Side-chain preferences of a minibinder against endonuclease YncB

The target is endonuclease YncB, a member of the thermonuclease family from Rhodobacterales. The site under study is a largely helical surface bordered by loops, where hydrophobic and charged side chains lie close together. All structures and binding outcomes described here come from computational prediction, and none has been measured in an assay.

The target sequence is: MPGKALRPGLSVFLLAGLLALPAAAERVIEGRVTVVRDVDTIVVAGTPVRLNGVDGPETSTRAGRDARSFMARLVGGKHVACRLNGARTYDRWVGVCYLDGQDIGAIAIANGQALDCPRYSGGRYRELETRAARARLPRSGYCR

The starting design, a 71-residue minibinder, is: MTERQREIRRAARELERLQRKAKRATSKREKRRLRRKMAKIFERNGASPRRAKLLAKVNMYVPGDVQALLD

The predicted pose of the binder on its target:
Amino acid sequence: MPGKALRPGLSVFLLAGLLALPAAAERVIEGRVTVVRDVDTIVVAGTPVRLNGVDGPETSTRAGRDARSFMARLVGGKHVACRLNGARTYDRWVGVCYLDGQDIGAIAIANGQALDCPRYSGGRYRELETRAARARLPRSGYCR
Amino acid sequence: MTERQREIRRAARELERLQRKAKRATSKREKRRLRRKMAKIFERNGASPRRAKLLAKVNMYVPGDVQALLD
Repeated sequence: MPGKALRPGLSVFLLAGLLALPAAAERVIEGRVTVVRDVDTIVVAGTPVRLNGVDGPETSTRAGRDARSFMARLVGGKHVACRLNGARTYDRWVGVCYLDGQDIGAIAIANGQALDCPRYSGGRYRELETRAARARLPRSGYCR
Repeated sequence: MTERQREIRRAARELERLQRKAKRATSKREKRRLRRKMAKIFERNGASPRRAKLLAKVNMYVPGDVQALLD
């Protein structure tokens, strides 16, 4: 068979554009929580997970350290299941994580430890925000 | 200990009982019934009806800090 090389530059550009849709499949991971980095980021079965739609205070602040401690008490060393939505941010997969079937991001927000991030949640946690947290916690600009 | 604190403790014990029943329940109908009972406990303790429904959904299977949940 005469091997006629395709024009690799042209085909590669077209394929690269079409490959922008790999995020369609959701994946579930589960395992023990070994690290709680902050209230919106945990490590499950060796995989860092960013909790989608949760706007936690930075750990450089007392509010952020308190929120991290809350999440660590809630899930540290426990079995958690996360539904990953296919997005990544830095070294983390983005998803929603559940302890005994309960959304842990929702629990953190309901307990005044974080705010809704409506750009990513569509506002689904807004009604769980406490009045005290709304008054006390900063809102991240990227959550608008 | 104040009367409000006693109310919160009673609510917490009742919610924990309902959570244990929900973990044992085998039908969606029974789980919905238990969730509605939990929502009524939140309402009785100061939550709006909408907030009470959301709180019951997130705490149906995991004990929360009821004091923080009652705002």

The binder initially meets the target mainly through its third helix. There Arg50 forms a salt bridge with target Glu127, Arg51 hydrogen bonds to the backbone of target Leu128, and Leu54, Val58 and Tyr61 rest against the surface. Val62, Leu69 and the terminal Asp71 extend the interface. Each mutant is made from, and compared with, the best design so far, called the incumbent. Mutations always refer to the binder.

Introducing Leu54Lys lowers the predicted affinity for the target. Leu54, in the third helix, lies against target Leu128, whereas the mutant cannot be placed reliably. A charged amine is presumably a poor substitute in a contact between two hydrophobic side chains.

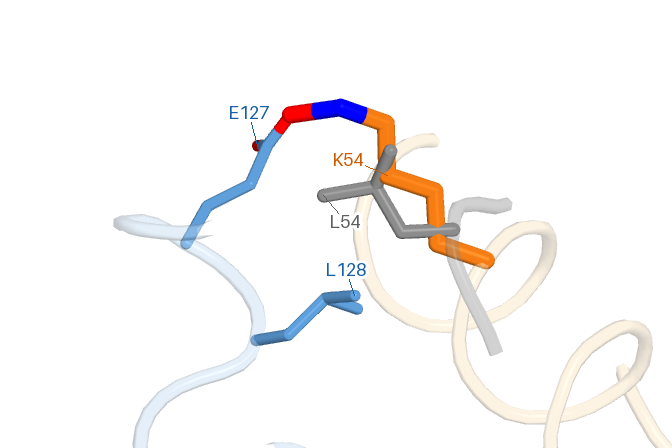
Leu54Lys near target Glu127 and Leu128, with the old side chain in gray, the new one in orange and target residues in blue. Throughout, dashed lines are the polar contacts of just the one model drawn; the description keeps to bonds found in a majority of the models.

Val58Gln probably brings a loss in predicted affinity. Val58, one helical turn further along, sits against target Ala106, and with glutamine no dependable binding mode emerges. The position may have little room for a longer side chain.

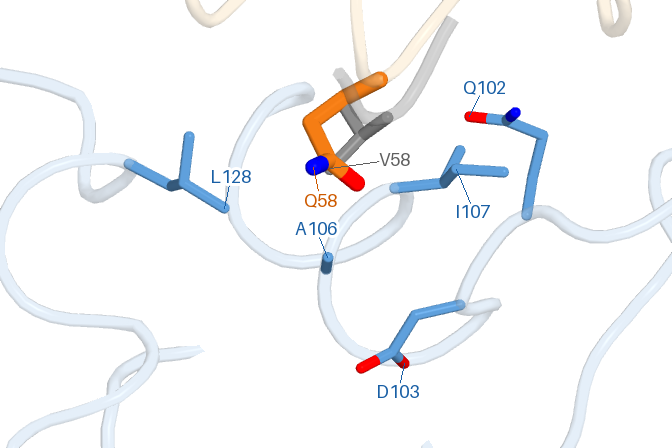
Val58Gln near target Gln102, Ala106, Ile107 and Leu128.

After Asn59His/Ala68His, the computed affinity is lower. Asn59 in the third helix has no persistent target contact, and Ala68 in the fourth only grazes target Ala110, Asn111 and Thr130. These sparse contacts do not explain why the mutant's placement becomes uncertain.

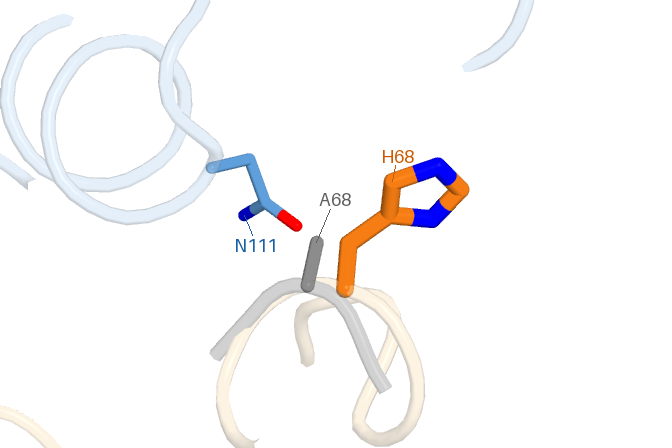
Ala68His, laid onto the earlier pose, beside target Asn111.

Introducing Tyr61Phe/Leu69Tyr/Asp71Lys weakens predicted binding. In the incumbent, Tyr61 lies against target Asp100 and Gln102, Leu69 against Ala110 and Asn111, and Asp71 touches Thr130 while hydrogen bonding to the backbone of Arg131. The mutant loses a hydroxyl, gains a ring and reverses a charge at once, so its unresolved pose cannot be traced to one mutation.

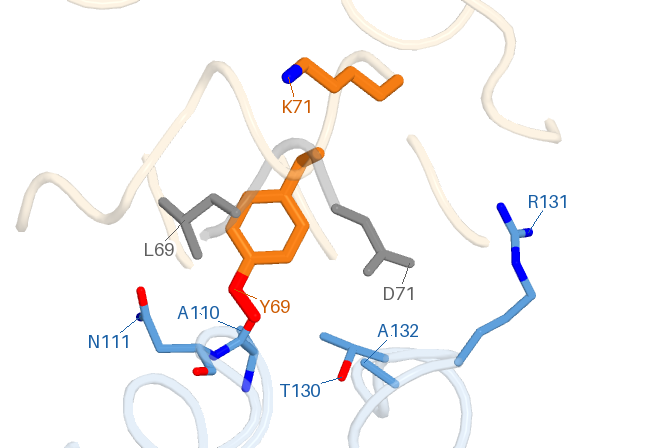
Leu69Tyr and Asp71Lys near target Ala110, Asn111, Thr130, Arg131 and Ala132.

For Arg50Met/Asp71Ile, the prediction points to a loss in affinity. Methionine cannot reproduce the salt bridge to target Glu127, and an isoleucine side chain cannot hydrogen bond to the backbone of target Arg131. Either change could account for the absence of a well-defined complex.

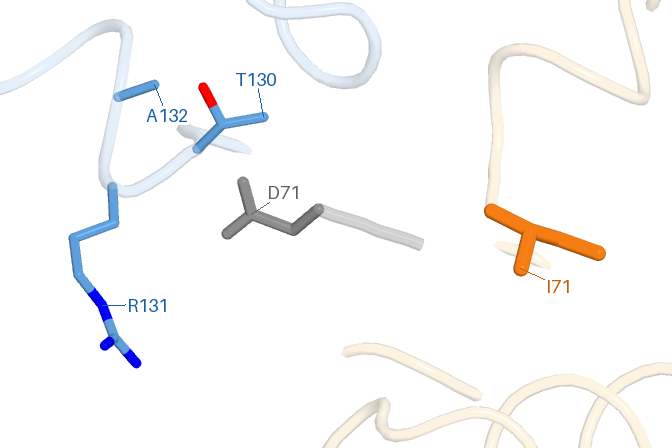
Asp71Ile, laid onto the earlier pose, near target Thr130, Arg131 and Ala132.

After Leu54Met/Ala68Ser/Leu69His, the expected affinity falls. A more flexible side chain replaces the leucine on target Leu128, while two polar residues enter the fourth helix where it faces target Ala110 and Asn111. Poorer hydrophobic packing is a plausible cause, although the mutant's position is too uncertain to confirm it.

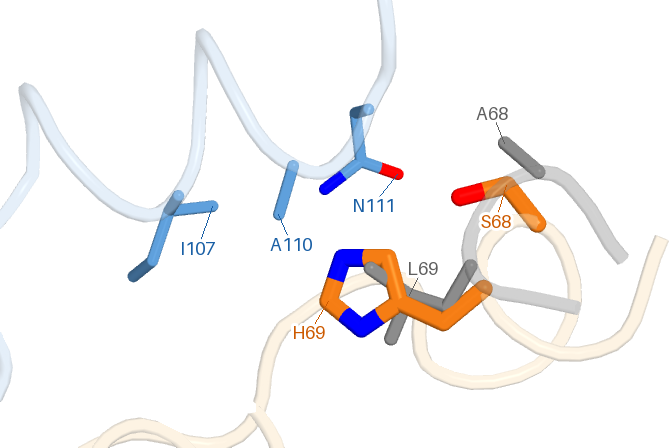
Leu69His and Ala68Ser, laid onto the earlier pose, near target Ile107, Ala110 and Asn111.

Introducing Asp71Arg alone reduces the modelled affinity. The contacts with target Thr130 and Arg131 give way to an ill-defined binding mode. Because this mutation isolates the terminal residue, it suggests that a short, acidic hydrogen-bond acceptor suits this backbone segment better than a long, basic donor.

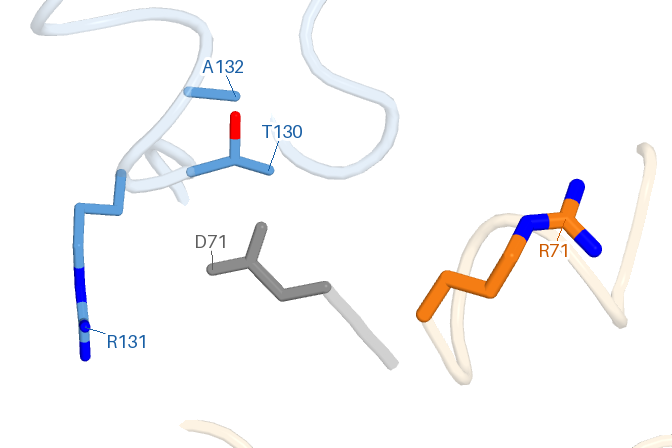
Asp71Arg near target Thr130, Arg131 and Ala132.

Arg51Leu/Val62Tyr/Ala68His most likely costs predicted affinity. Leucine cannot donate the side-chain hydrogen bond from position 51 to the backbone of target Leu128, and tyrosine adds considerable bulk where the loop residue Val62 meets target Leu74. The mutant has no trustworthy placement, and the effects cannot be separated from each other or from the histidine.

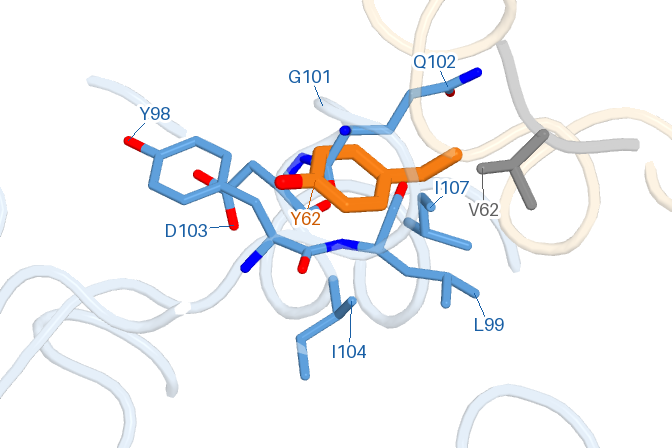
Val62Tyr, laid onto the earlier pose, near target Tyr98, Leu99, Gln102, Ile104 and Ile107.

After Arg50Gln/Val62Ala, the predicted affinity is lower. Glutamine lacks the charge that pairs with target Glu127, and alanine offers less hydrophobic surface to target Leu74. Both changes take something from existing contacts, which may be why no clear pose remains.

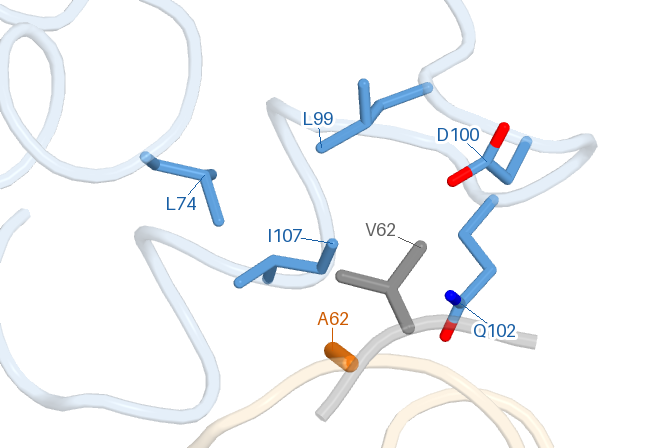
Val62Ala near target Leu74, Leu99, Asp100, Gln102 and Ile107.

Introducing Val58His/Ala68Tyr lowers the computed affinity. Rings replace small side chains beside target Ala106 and near target Ala110, Asn111 and Thr130, and the arrangement of the complex becomes doubtful. Crowding would agree with the result for Val58Gln, though the tyrosine may also contribute.

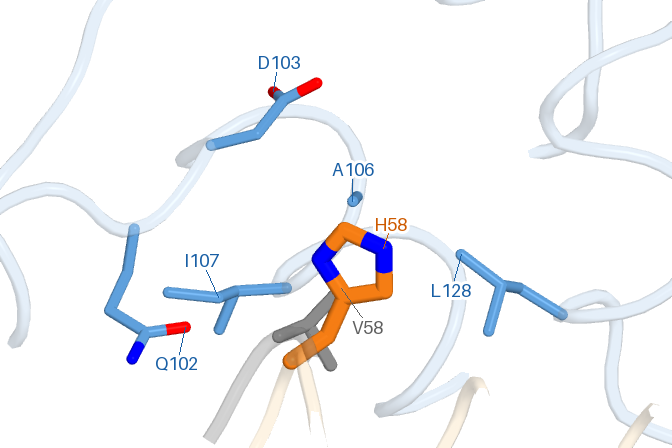
Val58His near target Gln102, Ala106, Ile107 and Leu128.

The prediction for Lys57Phe is a large gain in affinity. Lys57, in the third helix, only brushes target Gln102, whereas phenylalanine settles against Leu99, Asp100, Gln102 and Ile107. The ring appears to cover a partly hydrophobic patch that lysine leaves unused. The binder also shifts. Arg50 gains a hydrogen bond to the backbone of target Arg124 and a contact with Leu128, and Arg51 moves its hydrogen bond from the backbone of target Leu128 to that of Ala110. Binder Tyr61 leaves target Gln102, and binder Leu69 leaves target Ala110. This mutant becomes the incumbent.

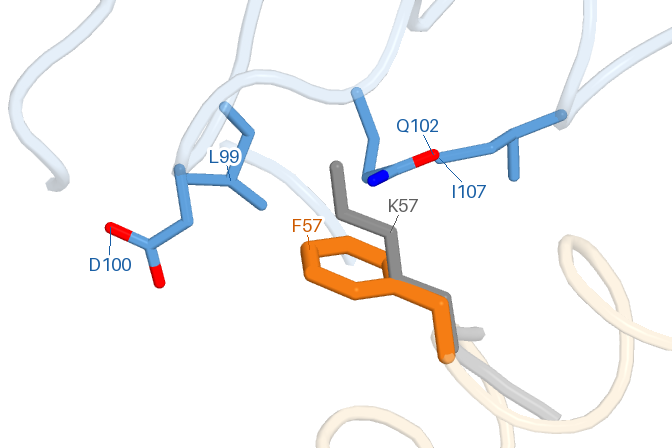
Lys57Phe, with the old binder laid onto the new pose, among target Leu99, Asp100, Gln102 and Ile107.

After Leu55Gly/Val58Pro/Val62Thr, the modelled affinity is far lower. In the shifted incumbent, Leu55 lightly touches target Ala110 and Asn111, Val58 meets Phe70 and Asn111, and Val62 meets Arg73 and Leu74. The mutant cannot be positioned with confidence. Proline, particularly with a glycine nearby, may distort the third helix, while threonine makes a greasy contact more polar.

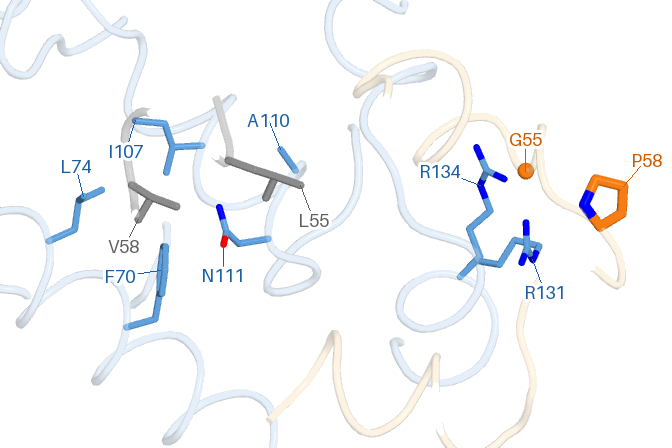
Val58Pro and Leu55Gly, laid onto the earlier pose, near target Phe70, Leu74, Ile107, Ala110 and Asn111.

Introducing Leu54Tyr/Phe57Tyr decreases the predicted affinity. Tyr54 retains target Ala106, Ile107 and Leu128 but loses Ala110. Tyr57 keeps the partners of phenylalanine and adds a hydrogen bond to target Asp100. The new bond is evidently insufficient, perhaps because the ring at position 54 fits less well or because burying hydroxyl groups carries its own cost.

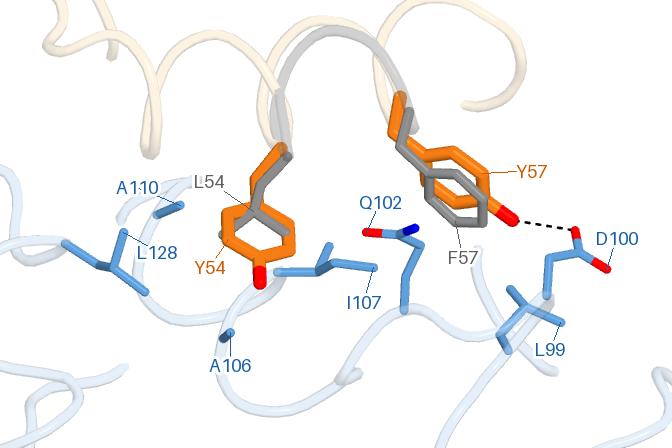
Leu54Tyr and Phe57Tyr among target Leu99, Asp100, Gln102, Ala106, Ile107, Ala110 and Leu128.

Leu55Ser/Tyr61Glu reads as a large loss in predicted affinity. Serine gives up the light contact with target Ala110 and Asn111. Tyr61 lies against target Lys78 and hydrogen bonds to Asp100, but with glutamate the binder shifts, forming a salt bridge with target Arg124 and a backbone hydrogen bond with Tyr98. Repulsion from Asp100 may disfavor the former pose, and the new polar contacts do not appear to compensate.

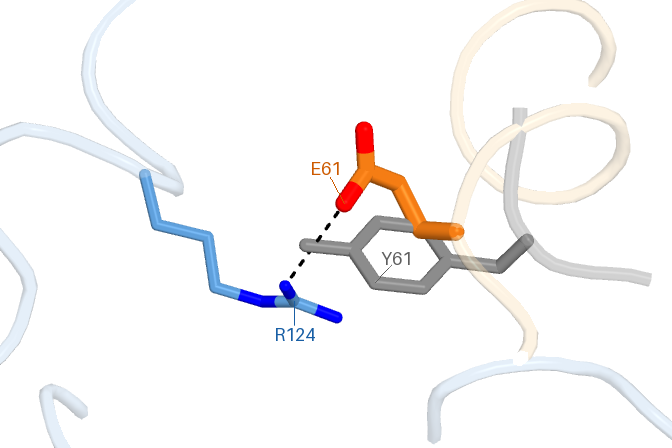
Tyr61Glu, with the old binder laid onto the new pose, beside target Arg124.

After Val62Leu/Asp65Asn, the computed affinity is much higher. Both positions lie in the loop following the third helix. Leu62 meets the same target residues as valine, Arg73 and Leu74, and position 65 has no lasting contact before or after. The longer leucine may fill the surface better, or removing a negative charge may help indirectly, but the contacts do not decide between these. Both mutations pass into the incumbent.

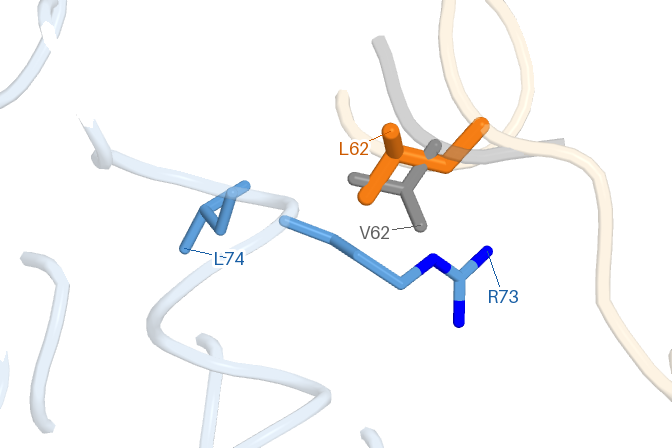
Val62Leu against target Arg73 and Leu74.

Introducing Phe42Tyr/Val58Gly/Gly64Val raises the predicted affinity. Position 42 in the second helix and position 64 in the loop remain without stable target contacts, and glycine gives up the contact of Val58 with target Phe70. The contacts therefore leave the gain unexplained, although freeing space at position 58 might let neighboring residues seat better. All three mutations are carried forward.

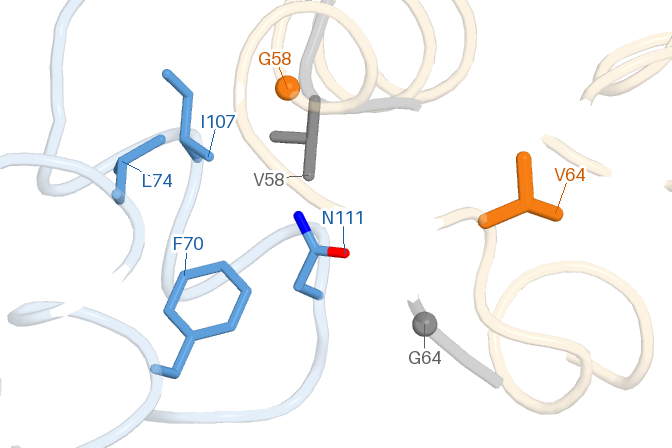
Val58Gly and Gly64Val near target Phe70, Leu74, Ile107 and Asn111.

Tyr42Phe/Asp71Gln is predicted to bring a steep loss in affinity. Neither residue at position 42 holds a contact with the target. Asp71, by now, rests on target Thr130 and forms hydrogen bonds with Arg131 and the backbone of Ala132, whereas glutamine merely skims Arg131. Binder Arg50 also loses its bond to target Arg124, and binder Arg51 loses its hold on target Ala110. The aspartate seems to steady the wider interface, although a contribution from the reversion at position 42 cannot be excluded.

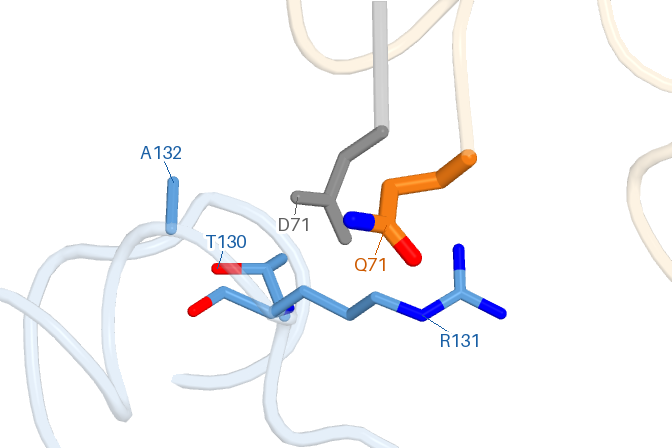
Asp71Gln near target Thr130, Arg131 and Ala132.

After Leu62Lys/Leu70Lys/Asp71Gly, the expected affinity is far lower. Leu62 covers target Phe70, Arg73 and Leu74, of which lysine retains only Phe70 while bonding to the backbone of Asn111. Binder position 70, in the fourth helix, loses its faint contact with target Arg131, and Gly71 keeps little more than a touch there. Binder Arg32 and Arg35 gain salt bridges with target Asp100, and Arg51 bonds to the backbone of target Glu127, but the bonds of Arg50 to target Arg124 and of Arg51 to target Ala110 disappear. The added polar pairs apparently cannot replace the lost packing and terminal hydrogen bonds.

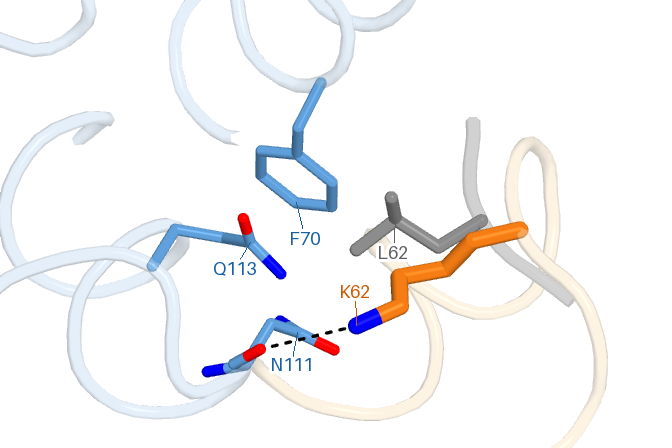
Leu62Lys, with the old binder laid onto the new pose, near target Phe70, Asn111 and Gln113.

The best design overall carries Phe42Tyr/Lys57Phe/Val58Gly/Val62Leu/Gly64Val/Asp65Asn. Its predicted binding is far better than that of the starting design, and its interface is modelled with confidence.

Its sequence is: MTERQREIRRAARELERLQRKAKRATSKREKRRLRRKMAKIYERNGASPRRAKLLAFGNMYLPVNVQALLD

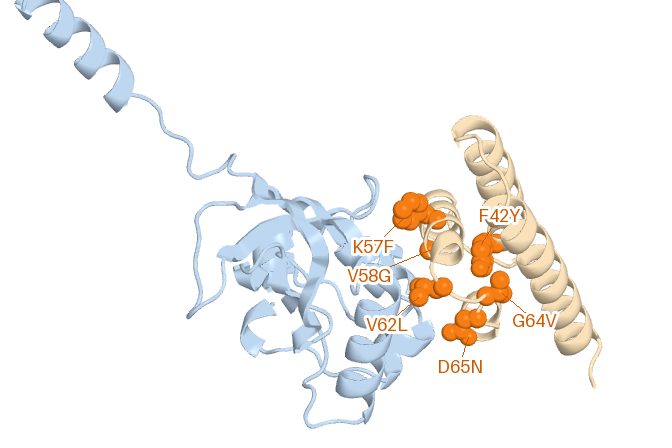
The whole final complex, with the target in pale blue, the binder in pale orange and side chains that differ from the start as orange spheres.

The predictions favor a hydrophobic face built on the binder's third helix and following loop. Its best-supported feature is phenylalanine at position 57, against target Leu99, Asp100, Gln102 and Ile107. Around it, Leu54 covers target Ala106, Ala110 and Leu128, Leu55 meets Asn111, Tyr61 lies on Leu74, Lys78 and Leu99, and Leu62 covers Phe70, Arg73 and Leu74. Polar anchors complete the interface: Arg50 pairs with target Glu127 and the backbone of Arg124, Arg51 bonds to the backbone of Ala110, and Asp71 to the backbone of Arg131 and Ala132.

The predictions disfavor lysine at position 54, larger side chains at position 58 and every tested replacement of Asp71. They also argue against proline in the third helix and charges at positions 61 and 62, though these, like several of the retained mutations, appear only in combination. Additional salt bridges or hydrogen bonds are not expected to help when they come at the expense of the hydrophobic face or its anchors.